Mutating a minibinder against a histidine kinase

The target is a histidine kinase from Alphaproteobacteria, possibly just one domain of it. Its binding site combines a largely hydrophobic helical surface with loops carrying acidic and basic side chains.

Target sequence: MPLILLADDDDILADLVRFRLESEGHRLIVASDGAQAVELAREHRPDLIILDSMMPILTGPEALRRIREDAETAGIPVVMLTSRKGEDDVVSALKLGANEYITKPFRPQELAARVESVLRQSGKGGNAA

Starting minibinder, 63 residues: SARERLARRFRKKLPGQIAVFEAIRREEGLGPNSPAIIDRLEEKLSERQTQQIILLIGLLQMP

The two are predicted to dock like this:
């Protein structure tokens, strides 16, 4: 059962996303800011991290940089959630090694499909052997 | 159902977004899966509010 870290300071979004992804067989832990995201990634070593771009304390790109710089978390796949108005963050996230991004507003089935795709590509969502 | 109970809880948290969504459905005939619904919602709601209601609508459509 994949463990997913979701980092977003919107608690309503986090609850709704958690319900959807848990219904598909994932476990979620939630961070409400970028610093907590980095801390929980180190502590729990999730199979996937979903990072909102705009968070207090550390932004998504800043958290991503920290995650990629630490050998213990550097290999964890990351999906960025970006605003359409924040397109500069997309370029930065890809240069820092984000595996995928999703533009807000997104439909829950879009997020679920991207999570499954990224987990499959990383070998964490099950193996097609 | 558990889904209906969850949706009822979030309806209390999102009354403005729900009212906008229902008005768009009623006045424009747009369904929740219409490509245009997000653009219509963003004309009246912030990006954050639009994201919240789109996720709630998706919860209501889960099998």
């Amino acid at each position: 059962m994949p463990l997913i870290l979701l980092a977003d300071d919107d608690d309503i979004l986090a609850d709704l996303v958690r319900f959807r992804l848990e219904s598909e067989g994932h476990r979620l832990i939630v961070a409400s800011d970028g610093a907590q995201a980095v801390e929980l990634a180190r502590e729990h070593r999730p199979d996937l991290i979903i990072l909102d771009s705009m968070m207090p304390i550390l932004t998504g790109p800043e958290a991503l940089r920290r995650i990629r710089e630490d050998a213990e978390t550097a290999g964890i796949p990351v999906v960025m959630l970006t605003s359409r108005k924040g397109e500069d963050d997309v370029v930065s996230a890809l240069k820092l090694g984000a595996n995928e991004y999703i533009t807000k507003p997104f439909r829950p089935q879009e997020l679920a499909a991207r999570v499954e795709s990224v987990l499959r590509q990383s070998g964490k969502g099950g193996n097609a052997a | 159902s558990a889904r209906e109970r969850l949706a009822r809880r979030f309806r209390k948290k999102l009354p403005g977004q729900i009212a906008v969504f229902e008005a768009i459905r009623r006045e424009e005939g747009l369904g929740p899966n219409s490509p245009a619904i997000i653009d219509r919602l963003e004309e009246k709601l912030s990006e954050r509010q639009t994201q919240q209601i789109i996720l709630l609508i998706g919860l209501l459509q889960m099998p």

None of these binders has been made or assayed, so all structures and outcomes are computed predictions. Each mutant is built from the running best, initially the starting design, and its mutations carry forward only if it ranks higher.

What happens if we change the binder's serine 34 to aspartate and leucine 59 to valine? Ser34, in a loop, has a backbone hydrogen bond to target Arg107, while Leu59, in helix 3, rests on target Phe19. Predicted binding is improved, and this becomes the running best. Asp34 loses the bond, but Val59 meets target Leu16, Phe19 and Pro108. Valine may fit this hydrophobic patch better, though either mutation could be responsible.

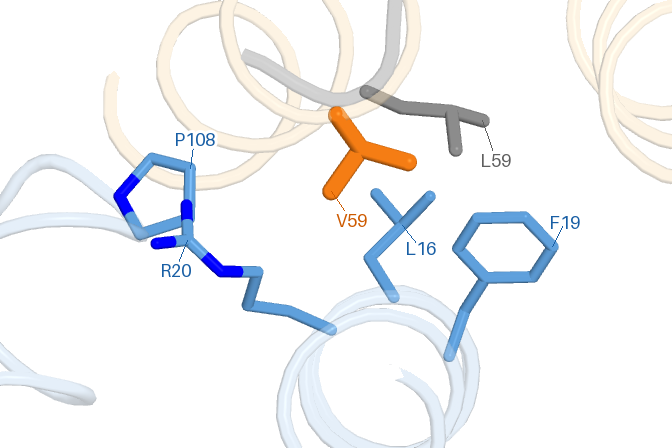
Leucine 59 to valine, with the old side chain gray, the new one orange, and target Leu16, Phe19, Arg20 and Pro108 blue. Dashes in these pictures mark polar contacts in a single prediction; the description keeps to bonds found in a majority of the models.

How about glutamate 47 to alanine and leucine 55 to proline, both in helix 3? Glu47 hydrogen-bonds to target Ser83, and Leu55 nestles among target Leu13, Leu16, Val17, Phe106 and Pro108. The mutant ranks far worse and cannot be placed reliably on the target. Proline probably disrupts the helix, and alanine cannot supply glutamate's hydrogen bond.

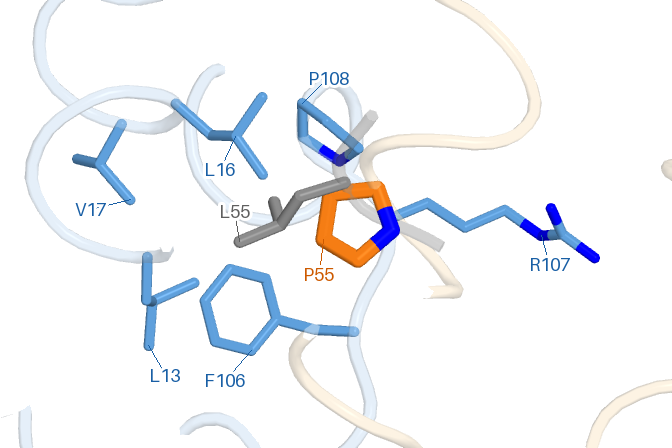
Leucine 55 to proline, among target Leu13, Leu16, Val17, Phe106 and Pro108.

The binder's Leu14, in helix 1, touches target Ile12, and its Arg48, in helix 3, forms a salt bridge with target Asp10. What follows from leucine 14 to phenylalanine and arginine 48 to lysine? Predicted binding is reduced. Both keep their neighbours, but the salt bridge disappears, suggesting that positive charge alone cannot replace arginine's reach and shape.

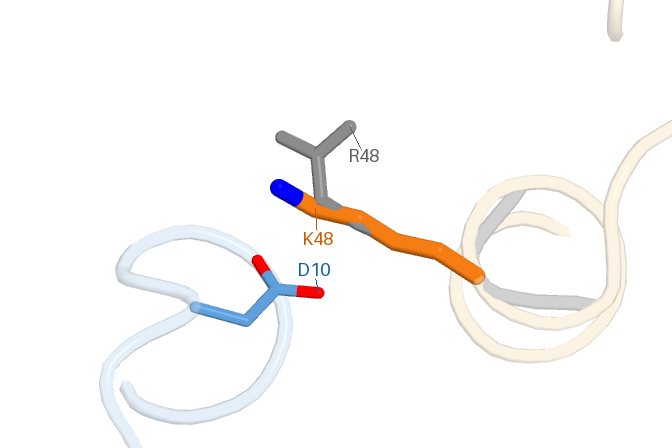
Arginine 48 to lysine, beside target Asp10.

What if we change asparagine 33 to aspartate and valine 59 to phenylalanine? Loop residue Asn33 grazes target Arg107, while Val59 meets target Leu16, Phe19 and Pro108. Predicted binding is essentially unchanged. The ring keeps target Leu16 and Phe19 but loses Pro108, so extra bulk seems to offer little.

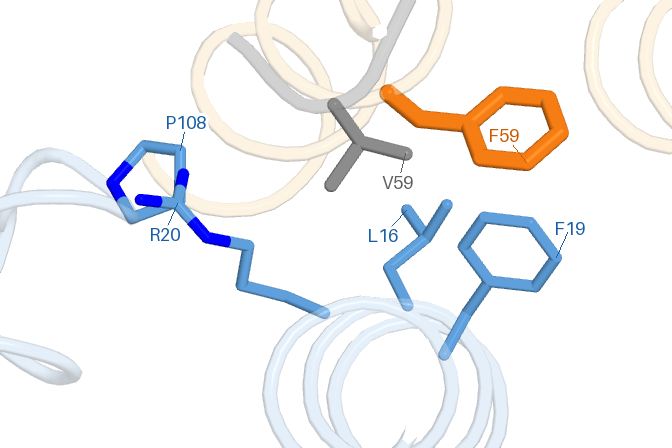
Valine 59 to phenylalanine, near target Leu16, Phe19, Arg20 and Pro108.

In helix 3, Gln51 touches target Pro105 and hydrogen-bonds to the backbone of target Phe106, while Leu55 occupies the hydrophobic centre. How do glutamine 51 to asparagine and leucine 55 to phenylalanine fare? The pair ranks lower. Asn51 keeps the bond, and Phe55 additionally reaches target Arg20, Arg107 and Leu111. Despite touching more, the ring may fit less comfortably.

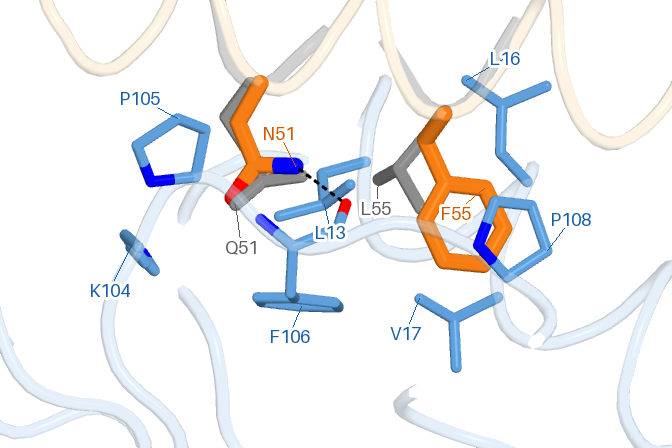
Leucine 55 to phenylalanine and glutamine 51 to asparagine, near target Leu13, Leu16, Pro105 and Phe106.

What would you expect from leucine 6 to tyrosine and isoleucine 54 to phenylalanine? Leu6, in helix 1, leans on target Phe19, and Ile54, in helix 3, on target Arg107. Predicted binding is sharply reduced. Yet Tyr6 adds a hydrogen bond to the backbone of target Asp15, and Phe54 gains target Pro105, although Val59 loses target Pro108. These contacts do not explain so large a drop.

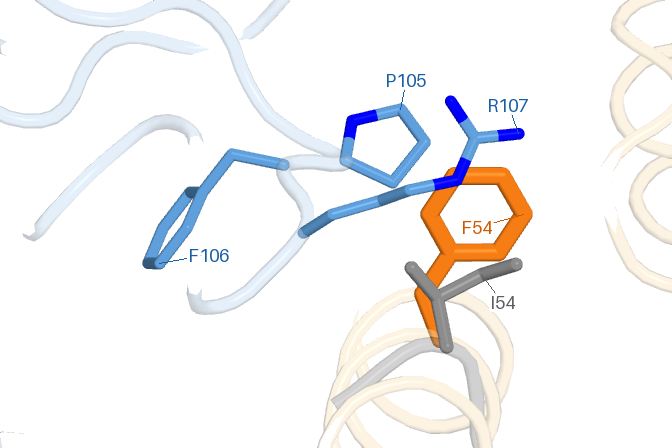
Isoleucine 54 to phenylalanine, beside target Pro105, Phe106 and Arg107.

Phe10, in the binder's first helix, covers target Ile12, Asp15 and Leu16, while Arg48 pairs with target Asp10. Where do phenylalanine 10 to serine and arginine 48 to phenylalanine leave us? The mutant ranks far lower, with no dependable binding arrangement. Removing a hydrophobic contact and a charge pair together likely costs too much.

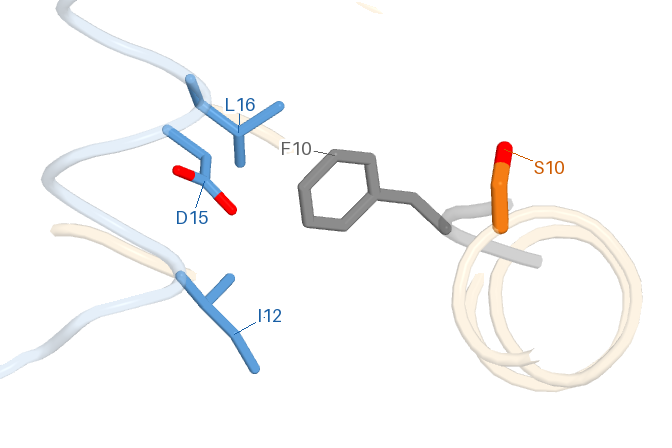
Phenylalanine 10 to serine, overlaid on the earlier design's pose, with target Ile12, Asp15 and Leu16.

And phenylalanine 10 to leucine on that same patch, with arginine 3 to lysine, where arginine only brushes target Phe19? This ranks higher and becomes the running best. Leu10 holds target Ile12 and Leu16, Lys3 settles against target Phe19, and binder Arg9 gains a salt bridge with target Asp15. The smaller leucine may leave room for that pairing.

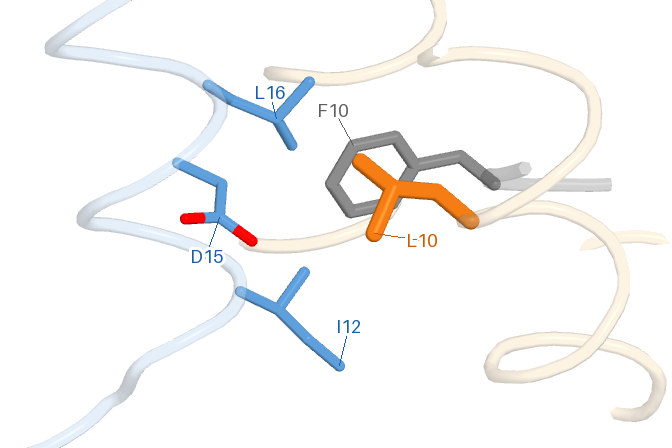
Phenylalanine 10 to leucine, beside target Ile12, Asp15 and Leu16.

The binder's Gln51 bonds to the backbone of target Phe106, and its Gln52 to target Asp10. What do glutamine 51 to aspartate and glutamine 52 to arginine do? Predicted binding is reduced. Arg52 forms a salt bridge with target Asp10, but Asp51 loses the backbone bond and Glu47 its bond to target Ser83. The new charge pair apparently cannot compensate.

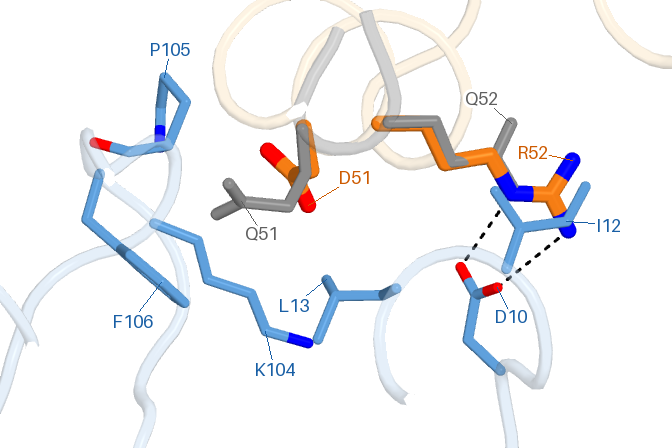
Glutamine 51 to aspartate and glutamine 52 to arginine, near target Asp10, Ile12, Lys104, Pro105 and Phe106.

How would isoleucine 37 to glutamine and threonine 50 to tyrosine rank? Ile37, in helix 2, skims target Arg107, and Thr50, in helix 3, touches target Pro105. They rank much worse. Tyr50 keeps its partner, Gln37 has none, and binder Pro32 loses its backbone bond to target Arg107. Either mutation might shift the binder against this target loop.

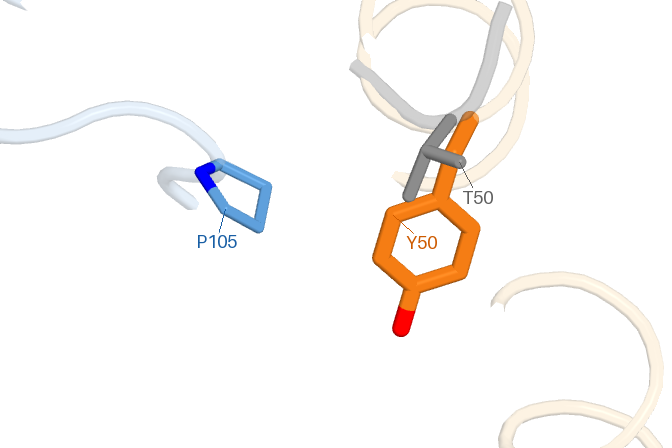
Threonine 50 to tyrosine, beside target Pro105.

Glu42, in helix 2, forms a salt bridge with target Arg84, and Leu56, in helix 3, touches target Leu16. What comes of glutamate 42 to methionine and leucine 56 to phenylalanine? Predicted binding is improved, giving a new running best. Met42 trades the bridge for contact with target Pro105, while Phe56 stays on target Leu16. Better hydrophobic packing at either position could explain it.

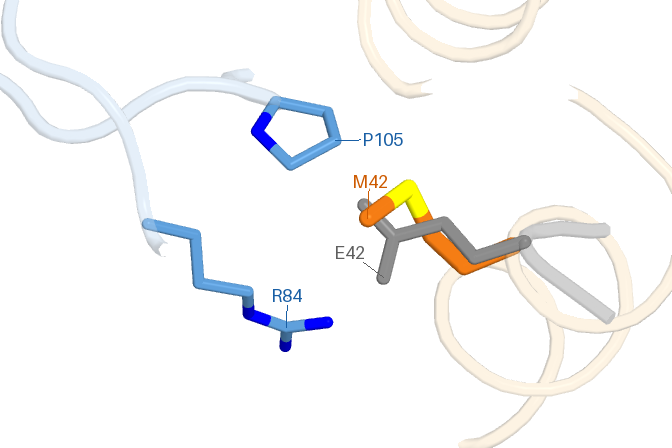
Glutamate 42 to methionine, near target Arg84 and Pro105.

What about lysine 3 to glutamate and isoleucine 37 to phenylalanine, where Lys3 lies against target Phe19 and Ile37 scarcely reaches target Arg107? The mutant ranks worse. Glu3 keeps its contact and Phe37 makes no lasting one, while Phe56 loses target Leu16 and Met62 loses target Phe19. The cost may therefore be indirect.

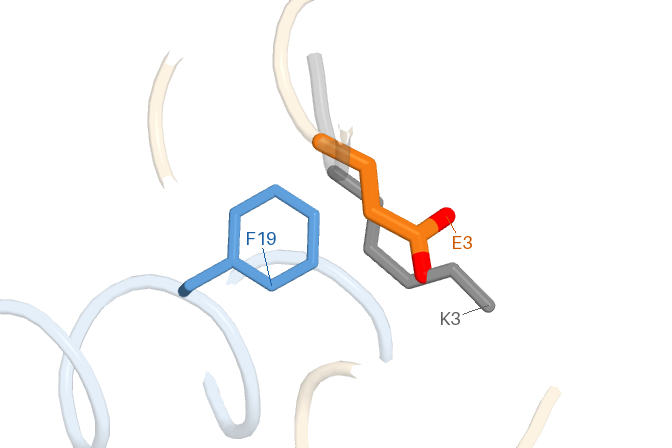
Lysine 3 to glutamate, beside target Phe19.

The binder's Ala2 hardly meets target Phe19, and its Asp34 hardly meets target Arg107. What results from alanine 2 to valine and aspartate 34 to threonine? Predicted binding stays about the same. Val2 now rests on target Phe19 and Thr34 makes a backbone bond to target Arg107, so these peripheral contacts seem to matter little.

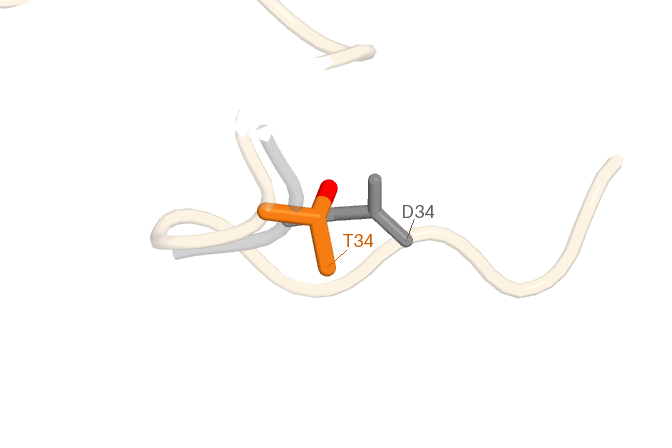
Aspartate 34 to threonine, with no target residue near enough to draw.

How does the design respond to isoleucine 38 to tyrosine and glutamine 52 to histidine? Ile38, in helix 2, touches target Pro105, and Gln52 bonds to target Asp10. It ranks lower. His52 keeps that bond and Tyr38 adds one to target Arg107, but Pro32 loses its own and Met42 leaves target Pro105. Tyrosine may be displacing its neighbours.

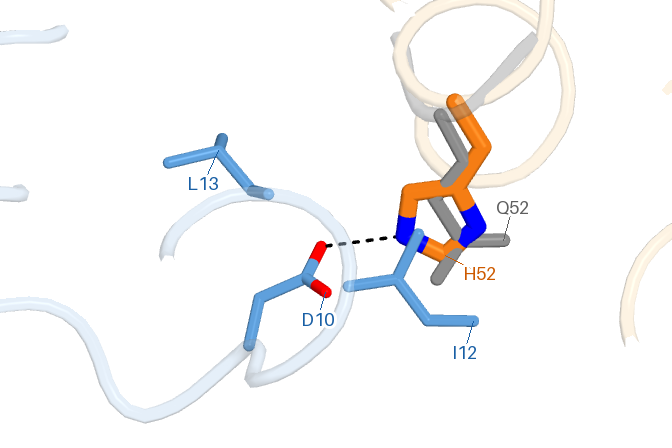
Glutamine 52 to histidine, near target Asp10, Ile12 and Leu13.

What if we change lysine 13 to serine and glutamine 52 to methionine? Both old residues touch target Ile12, and Gln52 also bonds to target Asp10. Predicted binding is greatly reduced. Met52 lies against target Ile12 and Leu13 without the hydrogen bond, and Ser13 nearly loses contact. Taking a partner from the acidic residue and uncovering the isoleucine could both contribute.

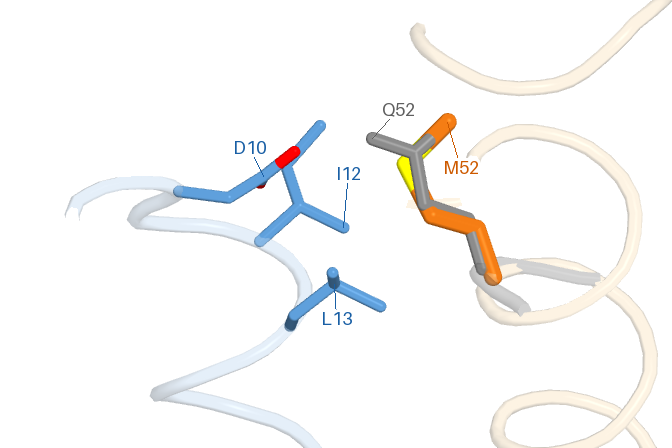
Glutamine 52 to methionine, near target Asp10, Ile12 and Leu13.

The binder's Ile38 and Gln51 both touch target Pro105. Where do isoleucine 38 to valine and glutamine 51 to asparagine rank? About level with the running best. Both keep that contact, and Asn51 still bonds to the backbone of target Phe106. This suggests that Phe55 is the liability in the earlier asparagine mutant.

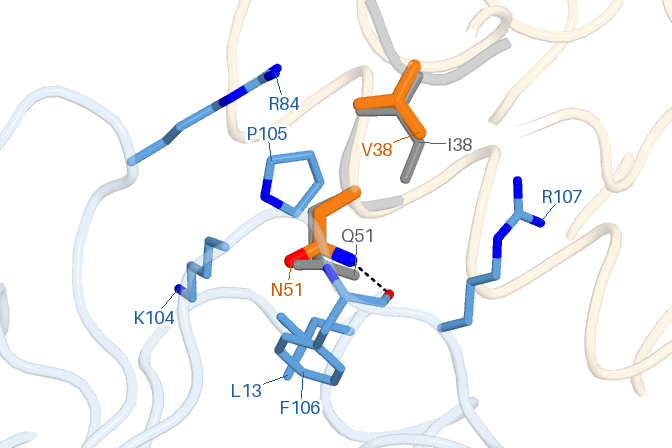
Glutamine 51 to asparagine and isoleucine 38 to valine, near target Pro105, Phe106 and Arg107.

What of asparagine 33 to arginine, at the fringe of target Arg107, with glutamine 51 to arginine, at the bond to target Phe106? This ranks far worse. Arg33 remains peripheral. Arg51 forms salt bridges with target Asp8 and Asp10, but gives up the backbone bond and approaches the positive target Lys104. That loss and the repulsion probably outweigh the bridges.

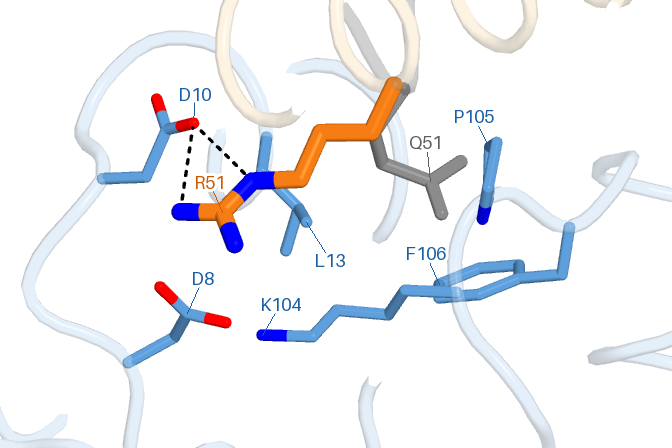
Glutamine 51 to arginine, near target Asp8, Asp10, Lys104 and Phe106.

With Lys3 on target Phe19 and Ile38 on target Pro105, what do lysine 3 to arginine and isoleucine 38 to valine bring? Predicted binding is about unchanged, and both contacts persist. Position 3 seems to accept either basic residue, hinting that Leu10 matters more than Lys3 in their shared gain.

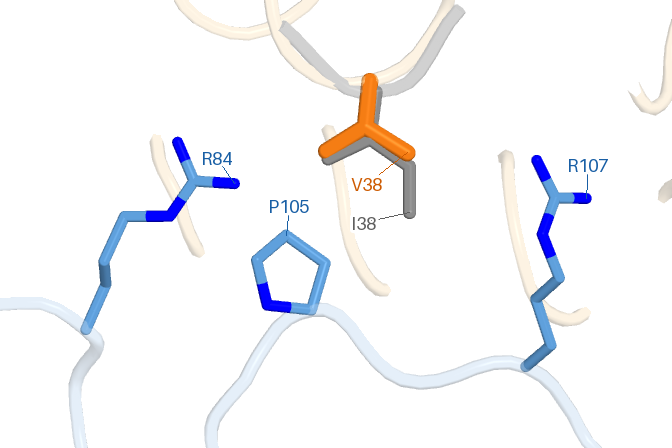
Isoleucine 38 to valine, near target Arg84, Pro105 and Arg107.

How do proline 15 to alanine and glutamine 51 to asparagine compare? Pro15, in helix 1, has no stable target contact, while Gln51 bonds to target Phe106. The rank hardly moves. Ala15 stays off the interface and Asn51 preserves the backbone bond, so either amide appears to serve.

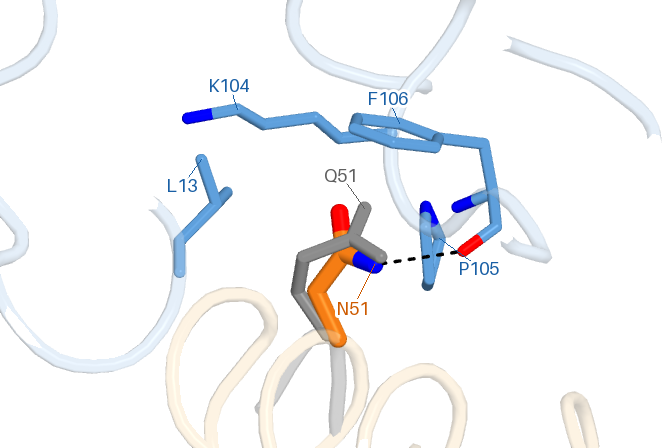
Glutamine 51 to asparagine, near target Leu13, Lys104, Pro105 and Phe106.

The overall best carries Lys3, Leu10, Asp34, Met42, Phe56 and Val59. It ranks far higher than the start, with a confidently predicted interface.

Its sequence: SAKERLARRLRKKLPGQIAVFEAIRREEGLGPNDPAIIDRLMEKLSERQTQQIILFIGVLQMP

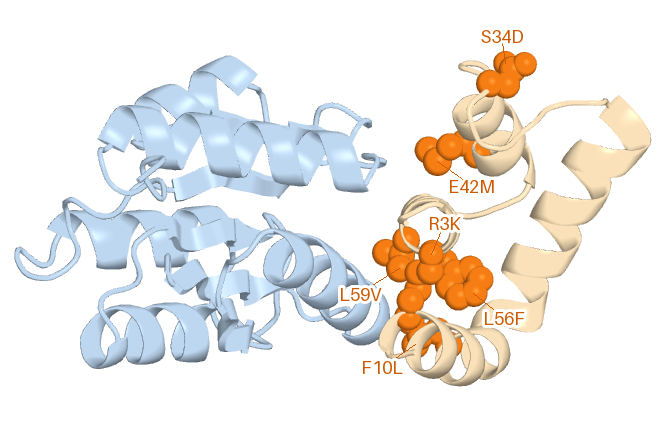
The whole complex, with the target pale blue, the binder pale orange, and side chains that differ from the start as orange spheres.

What, then, does this target want? The predictions favor a binder whose third helix supplies leucine at 55 for the hydrophobic centre, an amide at 51 for the backbone of target Phe106, and Arg48 and Gln52 for target Asp10. Around these, they favor hydrophobic side chains: Leu10, Phe56 and Val59 against target Leu16, and Met42 against target Pro105.

Because the mutations come in pairs, individual effects remain inferences. Still, the predictions argue against proline or phenylalanine at binder position 55, a charge at 51, and giving up the polar contacts at 48 and 52. They also favor keeping modest side chains over aromatic rings at 37, 38, 50 and 54, near the target loop that carries Pro105 and Arg107.